Substitutions in a minibinder against a YwpF-like family protein

The target is a YwpF-like family protein from Bacillaceae.

Target sequence: MKTFRLVSLMVLHQDEQPSRIEEIPLMDGLIINQEDGENSWIVEAFIEKSYKPIFEKAKQANTKLNLQVTISKKSNDPASLLGEVKIIKEMDNSVSVLLEGNLVPSRLNMAEIVLTDLIQQGLQGEGLLAEFKNRLQEKKKPIQN

Starting binder: MSEELREFARKLKELFKEFVERSIEKLEEFLEEAEEDGDVDDDEIVEKIIEFLKRMFRRFVVILEYEVEKFKKKNQ

Structure prediction before any mutation:
């Protein structure tokens, strides 16, 4: 198993109108490559108790969460994970949450999707560049399943 | 001892080593901040160190128990 620092966690709320991106402040975090031939990764998020309901709701409903994770450094490109909540453990005023799923580098794929869409809309030149930057900064959730 | 158990034990040893290294790194960062901030007294620092270590071990136990449960289900 290979362990990395989880430095940022975002939850994409696709079931809301409009869709919403929520950053989950981390007290600390770990992301673990299981090295199991299945591309399995475990995310451990150590968070304030006030954020527990997001993960408890998903666990009770047996639904996966669309996550954006940043590994090792805040400057690194985020990756996507469709995570199943496995364990929620309370510790006084904090919670340790374990999720498991497959990690996919999302920035290159998201950039290609956005760029393709803008080109199909007929955007060119400086207008294309401006809208491309804006769309990537919105961090909108891709549809998965 | 089976080959699956030997491989799992090797993976657990690797996980524990990395978690300890991470915990030491975080503790060193905490101690550096406390030295720079001359306002925190020694008794408060000791309590914070103990509390930090307790949290790190409890978090590790959560991860460890999950990995053990996964191994048991896979090898039933």
């Amino acid at each position: 198993m290979k362990t990395f620092r989880l430095v940022s966690l975002m939850v994409l709320h696709q079931d809301e109108q409009p869709s919403r991106i929520e950053e989950i402040p981390l007290m600390d975090g770990l992301i673990i490559n299981q090295e199991d031939g299945e591309n399995s990764w475990i995310v451990e998020a150590f968070i304030e108790k006030s954020y527990k309901p997001i993960f408890e709701k998903a666990k009770q409903a047996n639904t996966k969460l669309n996550l954006q994770v940043t590994i090792s450094k805040k400057s690194n490109d985020p990756a996507s994970l469709l995570g199943e909540v496995k364990i929620i453990k309370e510790m006084d005023n904090s919670v340790s949450v374990l999720l498991e799923g497959n990690l996919v580098p999302s920035r290159l794929n998201m950039a290609e999707i956005v760029l393709t869409d803008l080109i199909q809309q007929g955007l060119q030149g400086e207008g294309l560049l401006a809208e491309f930057k804006n769309r990537l900064q919105e961090k909108k959730k891709p549809i998965q399943n | 001892m089976s080959e699956e158990l030997r491989e799992f034990a090797r993976k657990l040893k690797e996980l524990f080593k990395e978690f300890v290294e991470r915990s030491i790194e975080k503790l060193e960062e905490f101690l550096e901040e406390a030295e720079e901030d001359g306002d925190v007294d020694d008794d408060e620092i000791v309590e914070k160190i103990i509390e930090f270590l307790k949290r790190m071990f409890r978090r590790f136990v959560v991860i460890l128990e999950y990995e053990v449960e996964k191994f048991k289900k896979k090898n039933q």

All structures and effects here come from computational prediction, and none has been confirmed by experiment.

1. Q: Is the M56H/E67W variant predicted to be a stronger binder? A: No, a weaker one, so the parent, our best design so far, remains the starting binder. On helix 2, W67 keeps the glutamate's contacts with target M1 and Q34 and adds target I42, while position 56 only grazes target D28 either way. These contacts do not explain the loss.

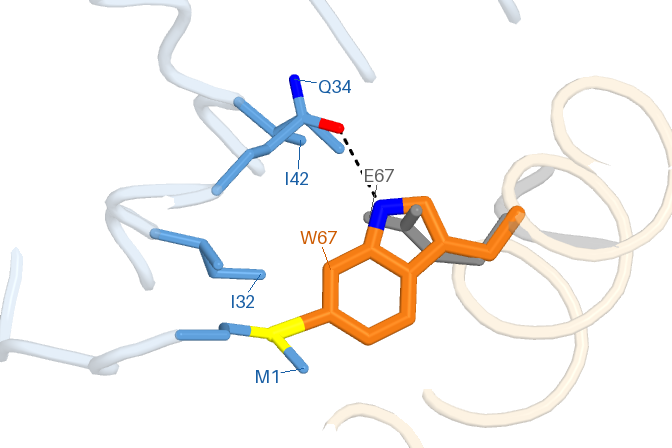
E67W beside target M1, I32, Q34 and I42, with the old side chain gray, the new one orange and target residues blue. Dashes in these pictures mark polar contacts in a single prediction; some don't hold up in repeat predictions, and the text doesn't count them.

2. Q: Would you expect R22L/E67F to make a better or a worse binder? A: A better one, by prediction, and it becomes the parent. On helix 1, R22 pairs with target D28 but sits near the like-charged target R5. Leucine sheds both interactions and nestles against target T3, F4 and L30. F67 trades a hydrogen bond to target Q34 for packing against target M1, I32 and Q34. Both put nonpolar side chains on largely nonpolar surface, and either may drive the gain.

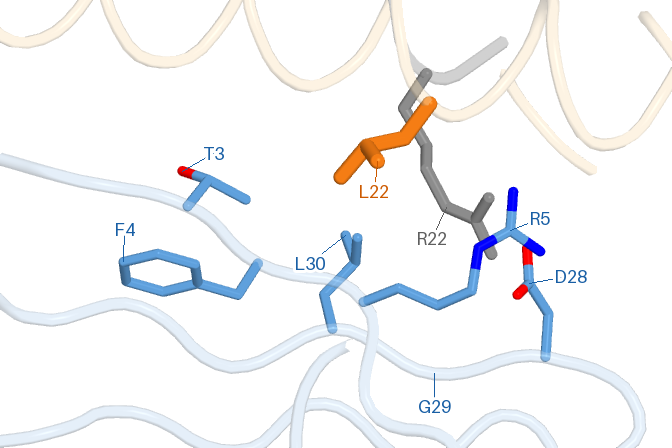
R22L with target T3, F4, R5, D28, G29 and L30.

3. Q: Say we engineer E14L/L22Q into the binder. Gain, loss, or no real change? A: A predicted loss, so the parent stays. L14, on helix 1, settles against target M1, but Q22 only brushes the target T3, F4 and L30 that leucine covers. A polar amide probably suits that patch poorly.

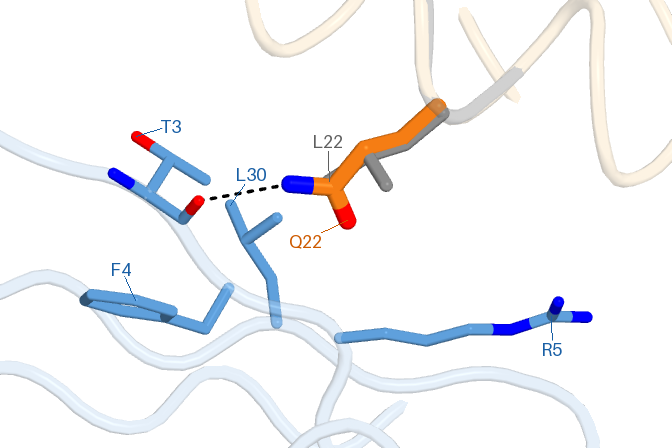
L22Q with target T3, F4, R5 and L30.

4. Q: What would you expect F19P/Y66F to do to binding strength, if anything? A: Weaken it, the prediction says. On helix 2, F66 keeps the tyrosine's packing but lacks the hydroxyl that bonds to target E100. P19 still meets target L30, yet proline tends to distort helices, and nearby binder E18 loses a hydrogen bond to target T3. A disturbed helix 1 is a plausible cause.

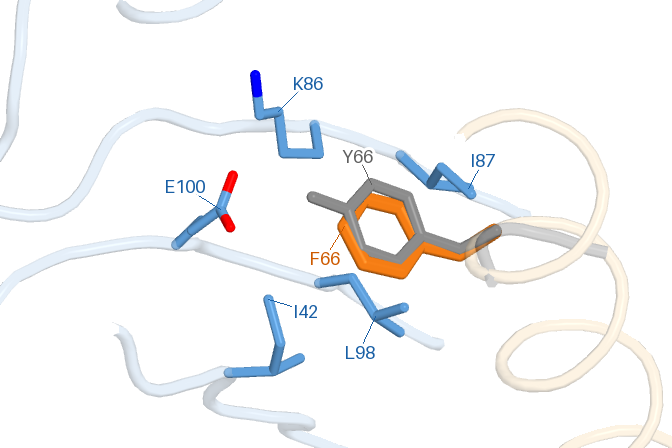
Y66F with target I42, K86, I87, L98 and E100.

5. Q: How does predicted affinity change with L15W/R59K? A: It falls. W15, on helix 1, touches target M1 and I32 just as leucine does. K59, on helix 2, keeps the salt bridges to target D28 and E44 but leaves target F46 and M91 for L30 and E44. Arginine's broad, flat tip may fit better here, though the bulky tryptophan could also be responsible.

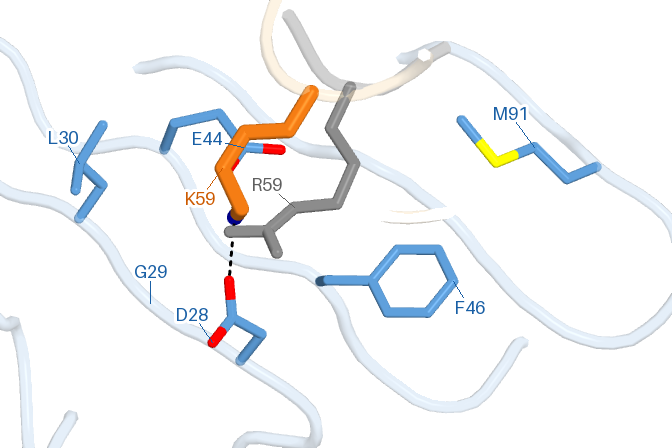
R59K with target D28, G29, L30, E44, F46 and M91.

6. Q: Is L15I/R59L predicted to strengthen or weaken binding? A: To weaken it. I15 keeps target M1 but lets go of target I32. L59 rests on target L30 and E44 and cannot form the arginine's salt bridges. Binder R55 steps in to pair with target D28, apparently without making up the difference.

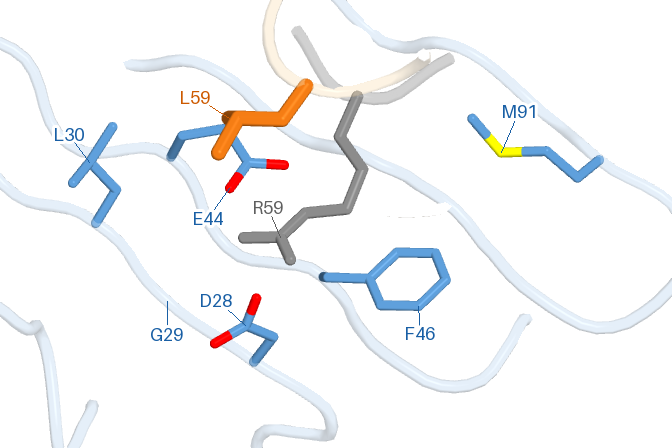
R59L with target D28, G29, L30, E44, F46 and M91.

7. Q: Is the L22E/Y66D variant a stronger binder? A: No, it is predicted to be far weaker. E22 gains a salt bridge to target R5 but abandons target T3 and F4. Of the tyrosine's bed of target I42, K86, I87 and L98, D66 reaches only L98, and it brings negative charge near target E100. Lost packing and repulsion probably add up.

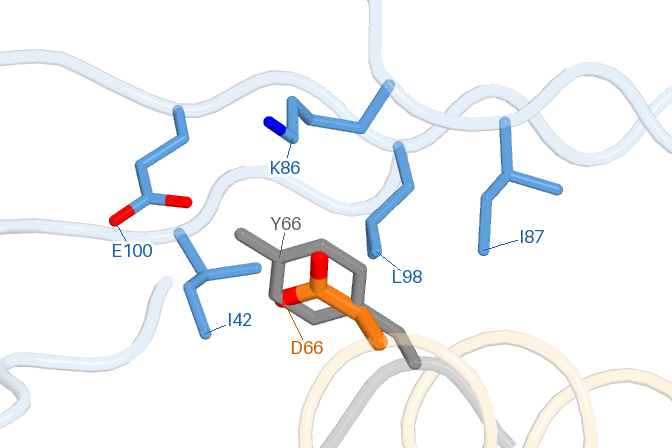
Y66D with target I42, K86, I87, L98 and E100.

8. Q: Does F19L/Y66W make this a better or a worse binder? A: A worse one, as modelled. The smaller L19 hardly reaches target L30, and binder L22 slips off target F4. W66 covers the tyrosine's site but loses the hydrogen bond to target E100. Looser helix 1 packing or the larger ring could be the cause.

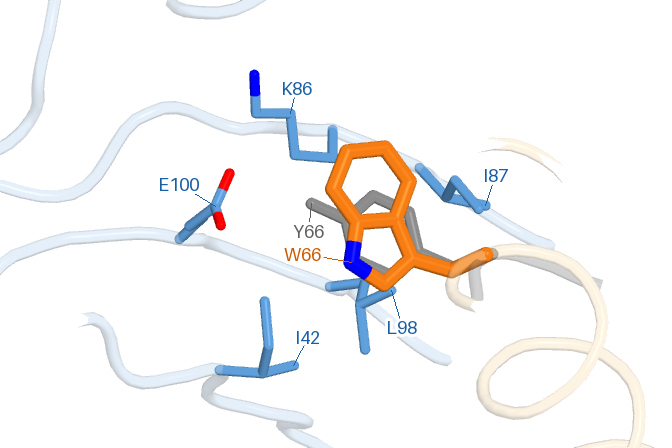
Y66W with target I42, K86, I87, L98 and E100.

9. Q: Suppose we build in E18D/K26R. Gain, loss, or no real change? A: A predicted gain, and both substitutions join the parent. On helix 1, the shorter D18 keeps its hydrogen bond to the backbone of target T3, while giving up the T3 side-chain bond and contact with target K2. R26 exchanges a backbone hydrogen bond at target M27 for a salt bridge to target D28 and packs along target R5, despite their like charge. The new bridge may help, but neither substitution is tested alone.

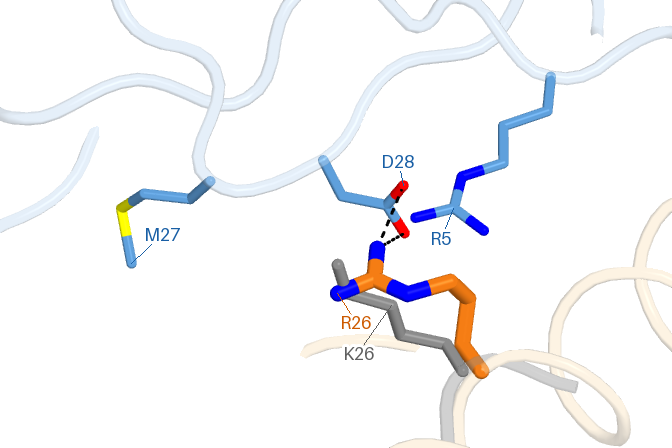
K26R with target R5, M27 and D28.

10. Q: What should E7K/V62T do to the strength of binding? A: Probably nothing, by prediction, so the parent stands. Position 7, on helix 1, has no lasting target contact with either charge. On helix 2, threonine is about the size of valine and keeps target K89 while losing target L98, a contact that seems dispensable.

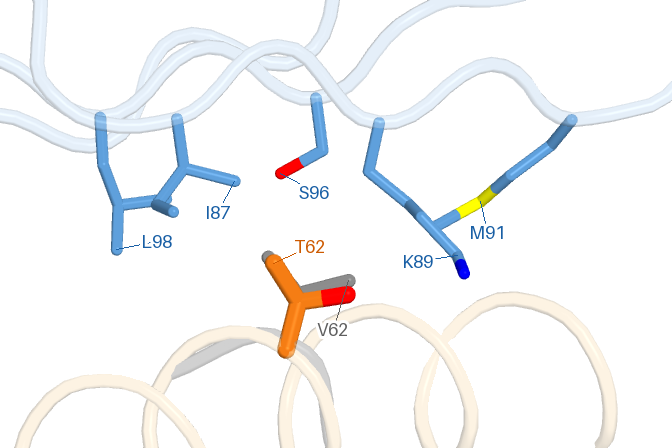
V62T with target I87, K89, M91, S96 and L98.

11. Q: What happens to predicted affinity with R55D/R58E? A: It holds steady. Despite two charge reversals on helix 2, D55 still lies against target F46 and E58 against target M91. The salt bridge from R58 to target D92 disappears, but binder K54 takes over that partner, which may cushion the change.

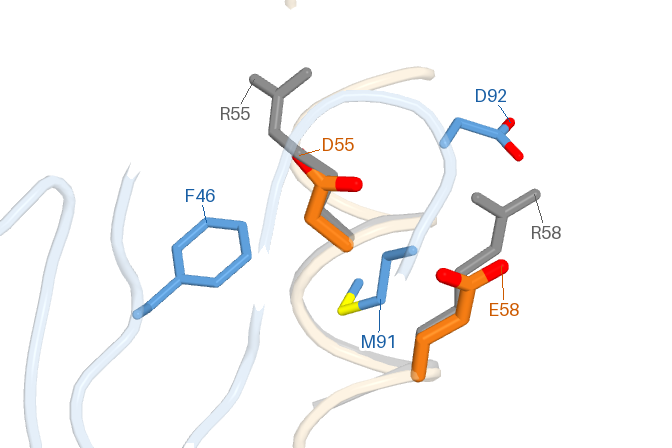
R55D and R58E with target F46, M91 and D92.

12. Q: Is E29K/R59K predicted to strengthen or weaken binding? A: To weaken it. On helix 1, E29 forms a salt bridge with target R5, whereas K29 finds no regular partner. K59 again keeps both its bridges and loses target M91. Lysine at 59 has now appeared in two setbacks, which suggests a preference for arginine without isolating it.

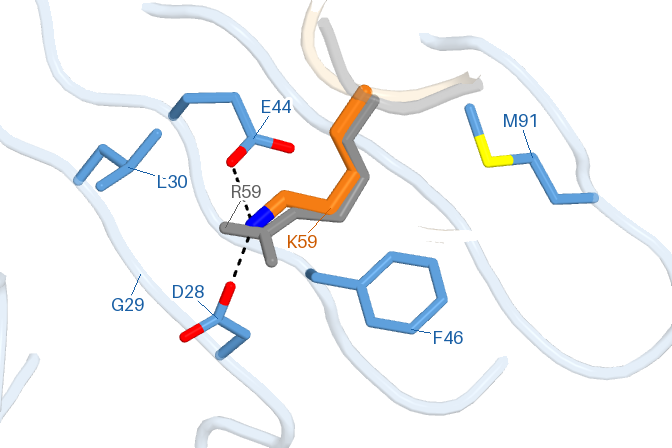
R59K with target D28, G29, L30, E44, F46 and M91.

13. Q: Is the A9I/R58K variant a stronger binder? A: No, it is predicted to bind about as well. Position 9, on helix 1, stays clear of the target. K58 keeps target M91 but drops the salt bridge to target D92, so that bridge appears to contribute little.

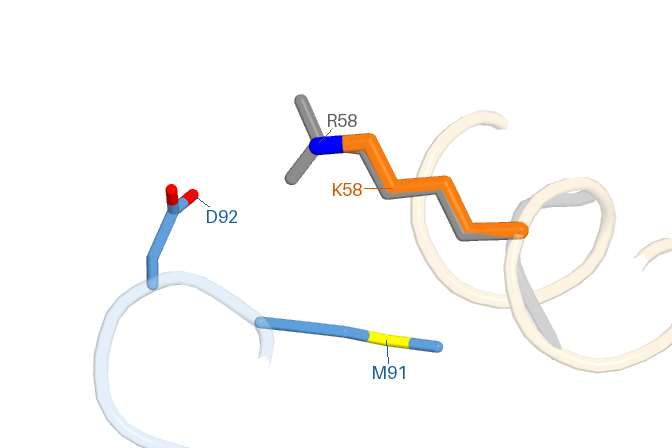
R58K with target M91 and D92.

14. Q: Would F19W/R55Q give a better or a worse binder? A: Neither; the prediction stays comparable. W19 makes only glancing contact with target L30, and Q55 lies on target F46 as arginine does. Position 55 seems not to need a charge, and a weaker L30 contact from position 19 need not be costly.

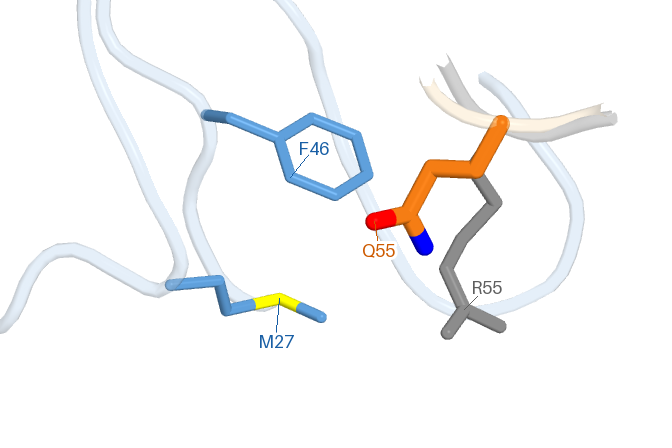
R55Q with target M27 and F46.

15. Q: Say we introduce V62L/F67M. Gain, loss, or no real change? A: No real change is predicted. L62 adds target I87 to valine's contacts with target K89 and L98. M67 keeps target M1, I32 and I42, losing only Q34. Both positions stay nonpolar, which may matter more than exact shape.

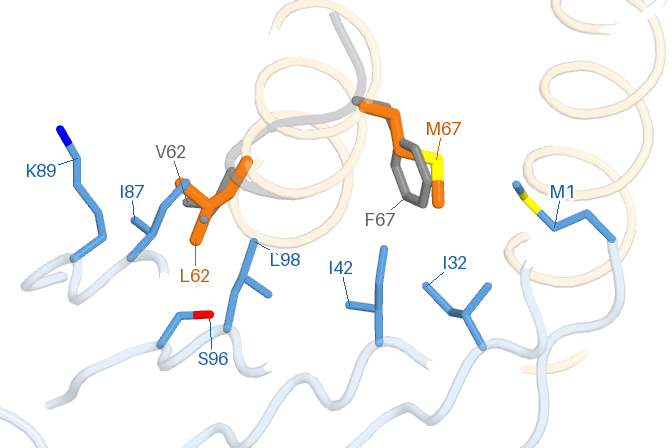
V62L and F67M with target M1, I32, I42, I87, K89, S96 and L98.

16. Q: What would you expect from R59N/K70H? A: A large drop in predicted binding. N59 hydrogen-bonds to target D28 and touches target F46, but the salt bridges to target D28 and E44 are gone. Late in helix 2, H70 loses both the lysine's bridge to target E100 and its hydrogen bond to target Q34. These shorter, largely neutral side chains probably leave the target's acids poorly matched.

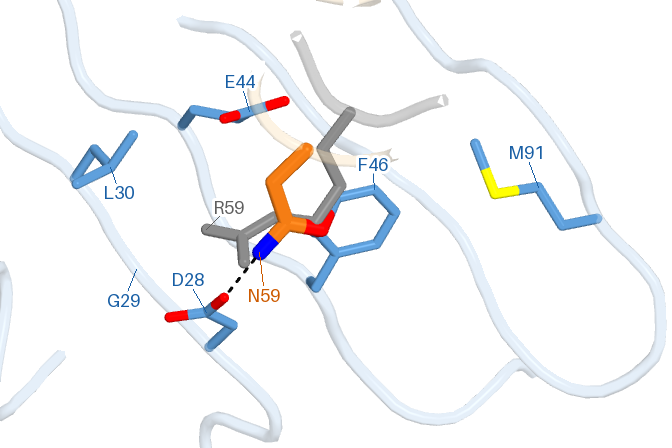
R59N with target D28, G29, L30, E44, F46 and M91.

17. Q: How does predicted affinity respond to K11R/D18L? A: It falls sharply. On helix 1, R11 rests on target M1 as lysine does. L18 touches target T3, but its side chain cannot hydrogen-bond to that backbone. Binder F19 and L22 also lose their packing, suggesting that the aspartate helps seat this helix against the target strand.

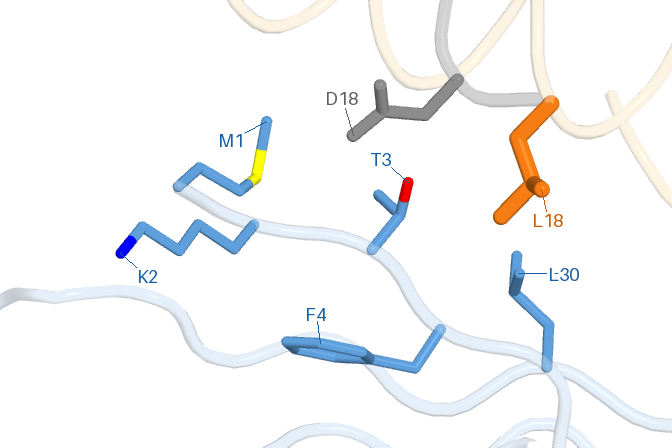
D18L with target M1, K2, T3, F4 and L30.

18. Q: Is E14Q/Y66F predicted to strengthen or weaken binding? A: Neither; predicted binding stays about the same. Q14 loses a hydrogen bond to the backbone of target M1 but also relieves repulsion from target E35. F66 keeps the ring's packing without bonding to target E100. The hydroxyl therefore looks optional, which points toward the proline in round 4.

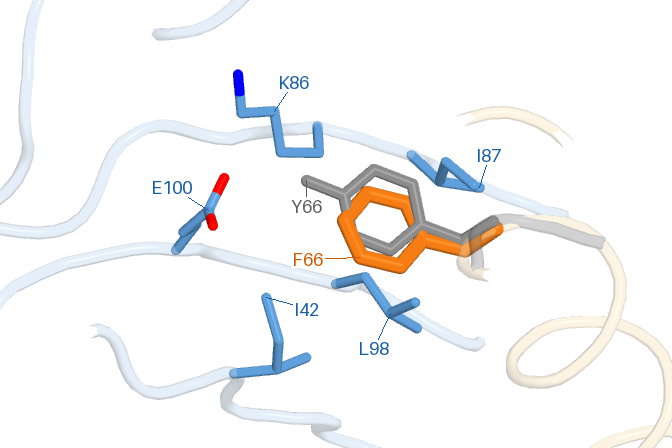
Y66F with target I42, K86, I87, L98 and E100.

19. Q: Is the K11E/L22M variant a stronger binder? A: No, it is predicted to be weaker. E11 still meets target M1, and M22 adds target R5 and L30 to leucine's contacts with target T3 and F4. Elsewhere, binder V62 loses target L98 and binder F67 loses target I42. The contacts at the substituted positions offer no clear reason for the decline.

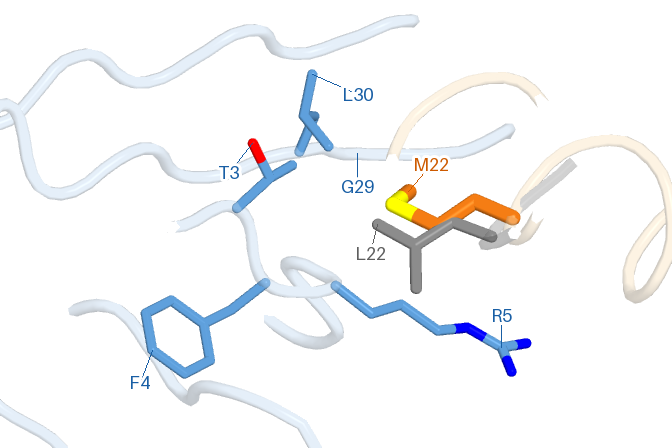
L22M with target T3, F4, R5, G29 and L30.

The best design overall is the parent from round 9. It carries E18D/R22L/K26R/E67F and is predicted to bind far better than the starting binder.

Final binder: MSEELREFARKLKELFKDFVELSIERLEEFLEEAEEDGDVDDDEIVEKIIEFLKRMFRRFVVILEYFVEKFKKKNQ

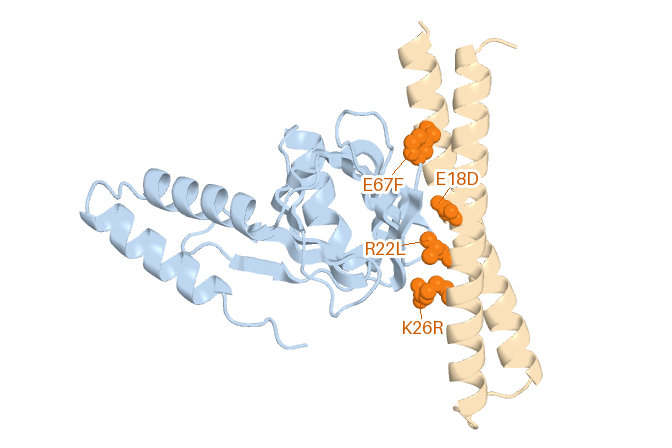
The final complex, with the target pale blue, the binder pale orange and side chains that differ from the start as orange spheres.

What does this target want? Since substitutions come in pairs, each preference is an inference. On helix 1, the predictions favor aspartate at 18 to bond with the backbone of target T3, leucine at 22 against target T3 and F4, and arginine at 26 beside target D28. An aromatic residue at 19 and glutamate at 29, facing target R5, look worth keeping.

On helix 2, they favor arginine at 59 between target D28 and E44, tyrosine or phenylalanine at 66 over target I42, I87 and L98, phenylalanine or methionine at 67 against target M1 and I32, and lysine at 70 for target E100. Binder positions 7, 9, 55, 58 and 62 tolerate the changes tried.

The predictions argue against proline within helix 1, a nonpolar residue at 18, polar or charged residues at 22, acid at 66, tryptophan at 66 or 67, and shorter or neutral replacements at 59 and 70.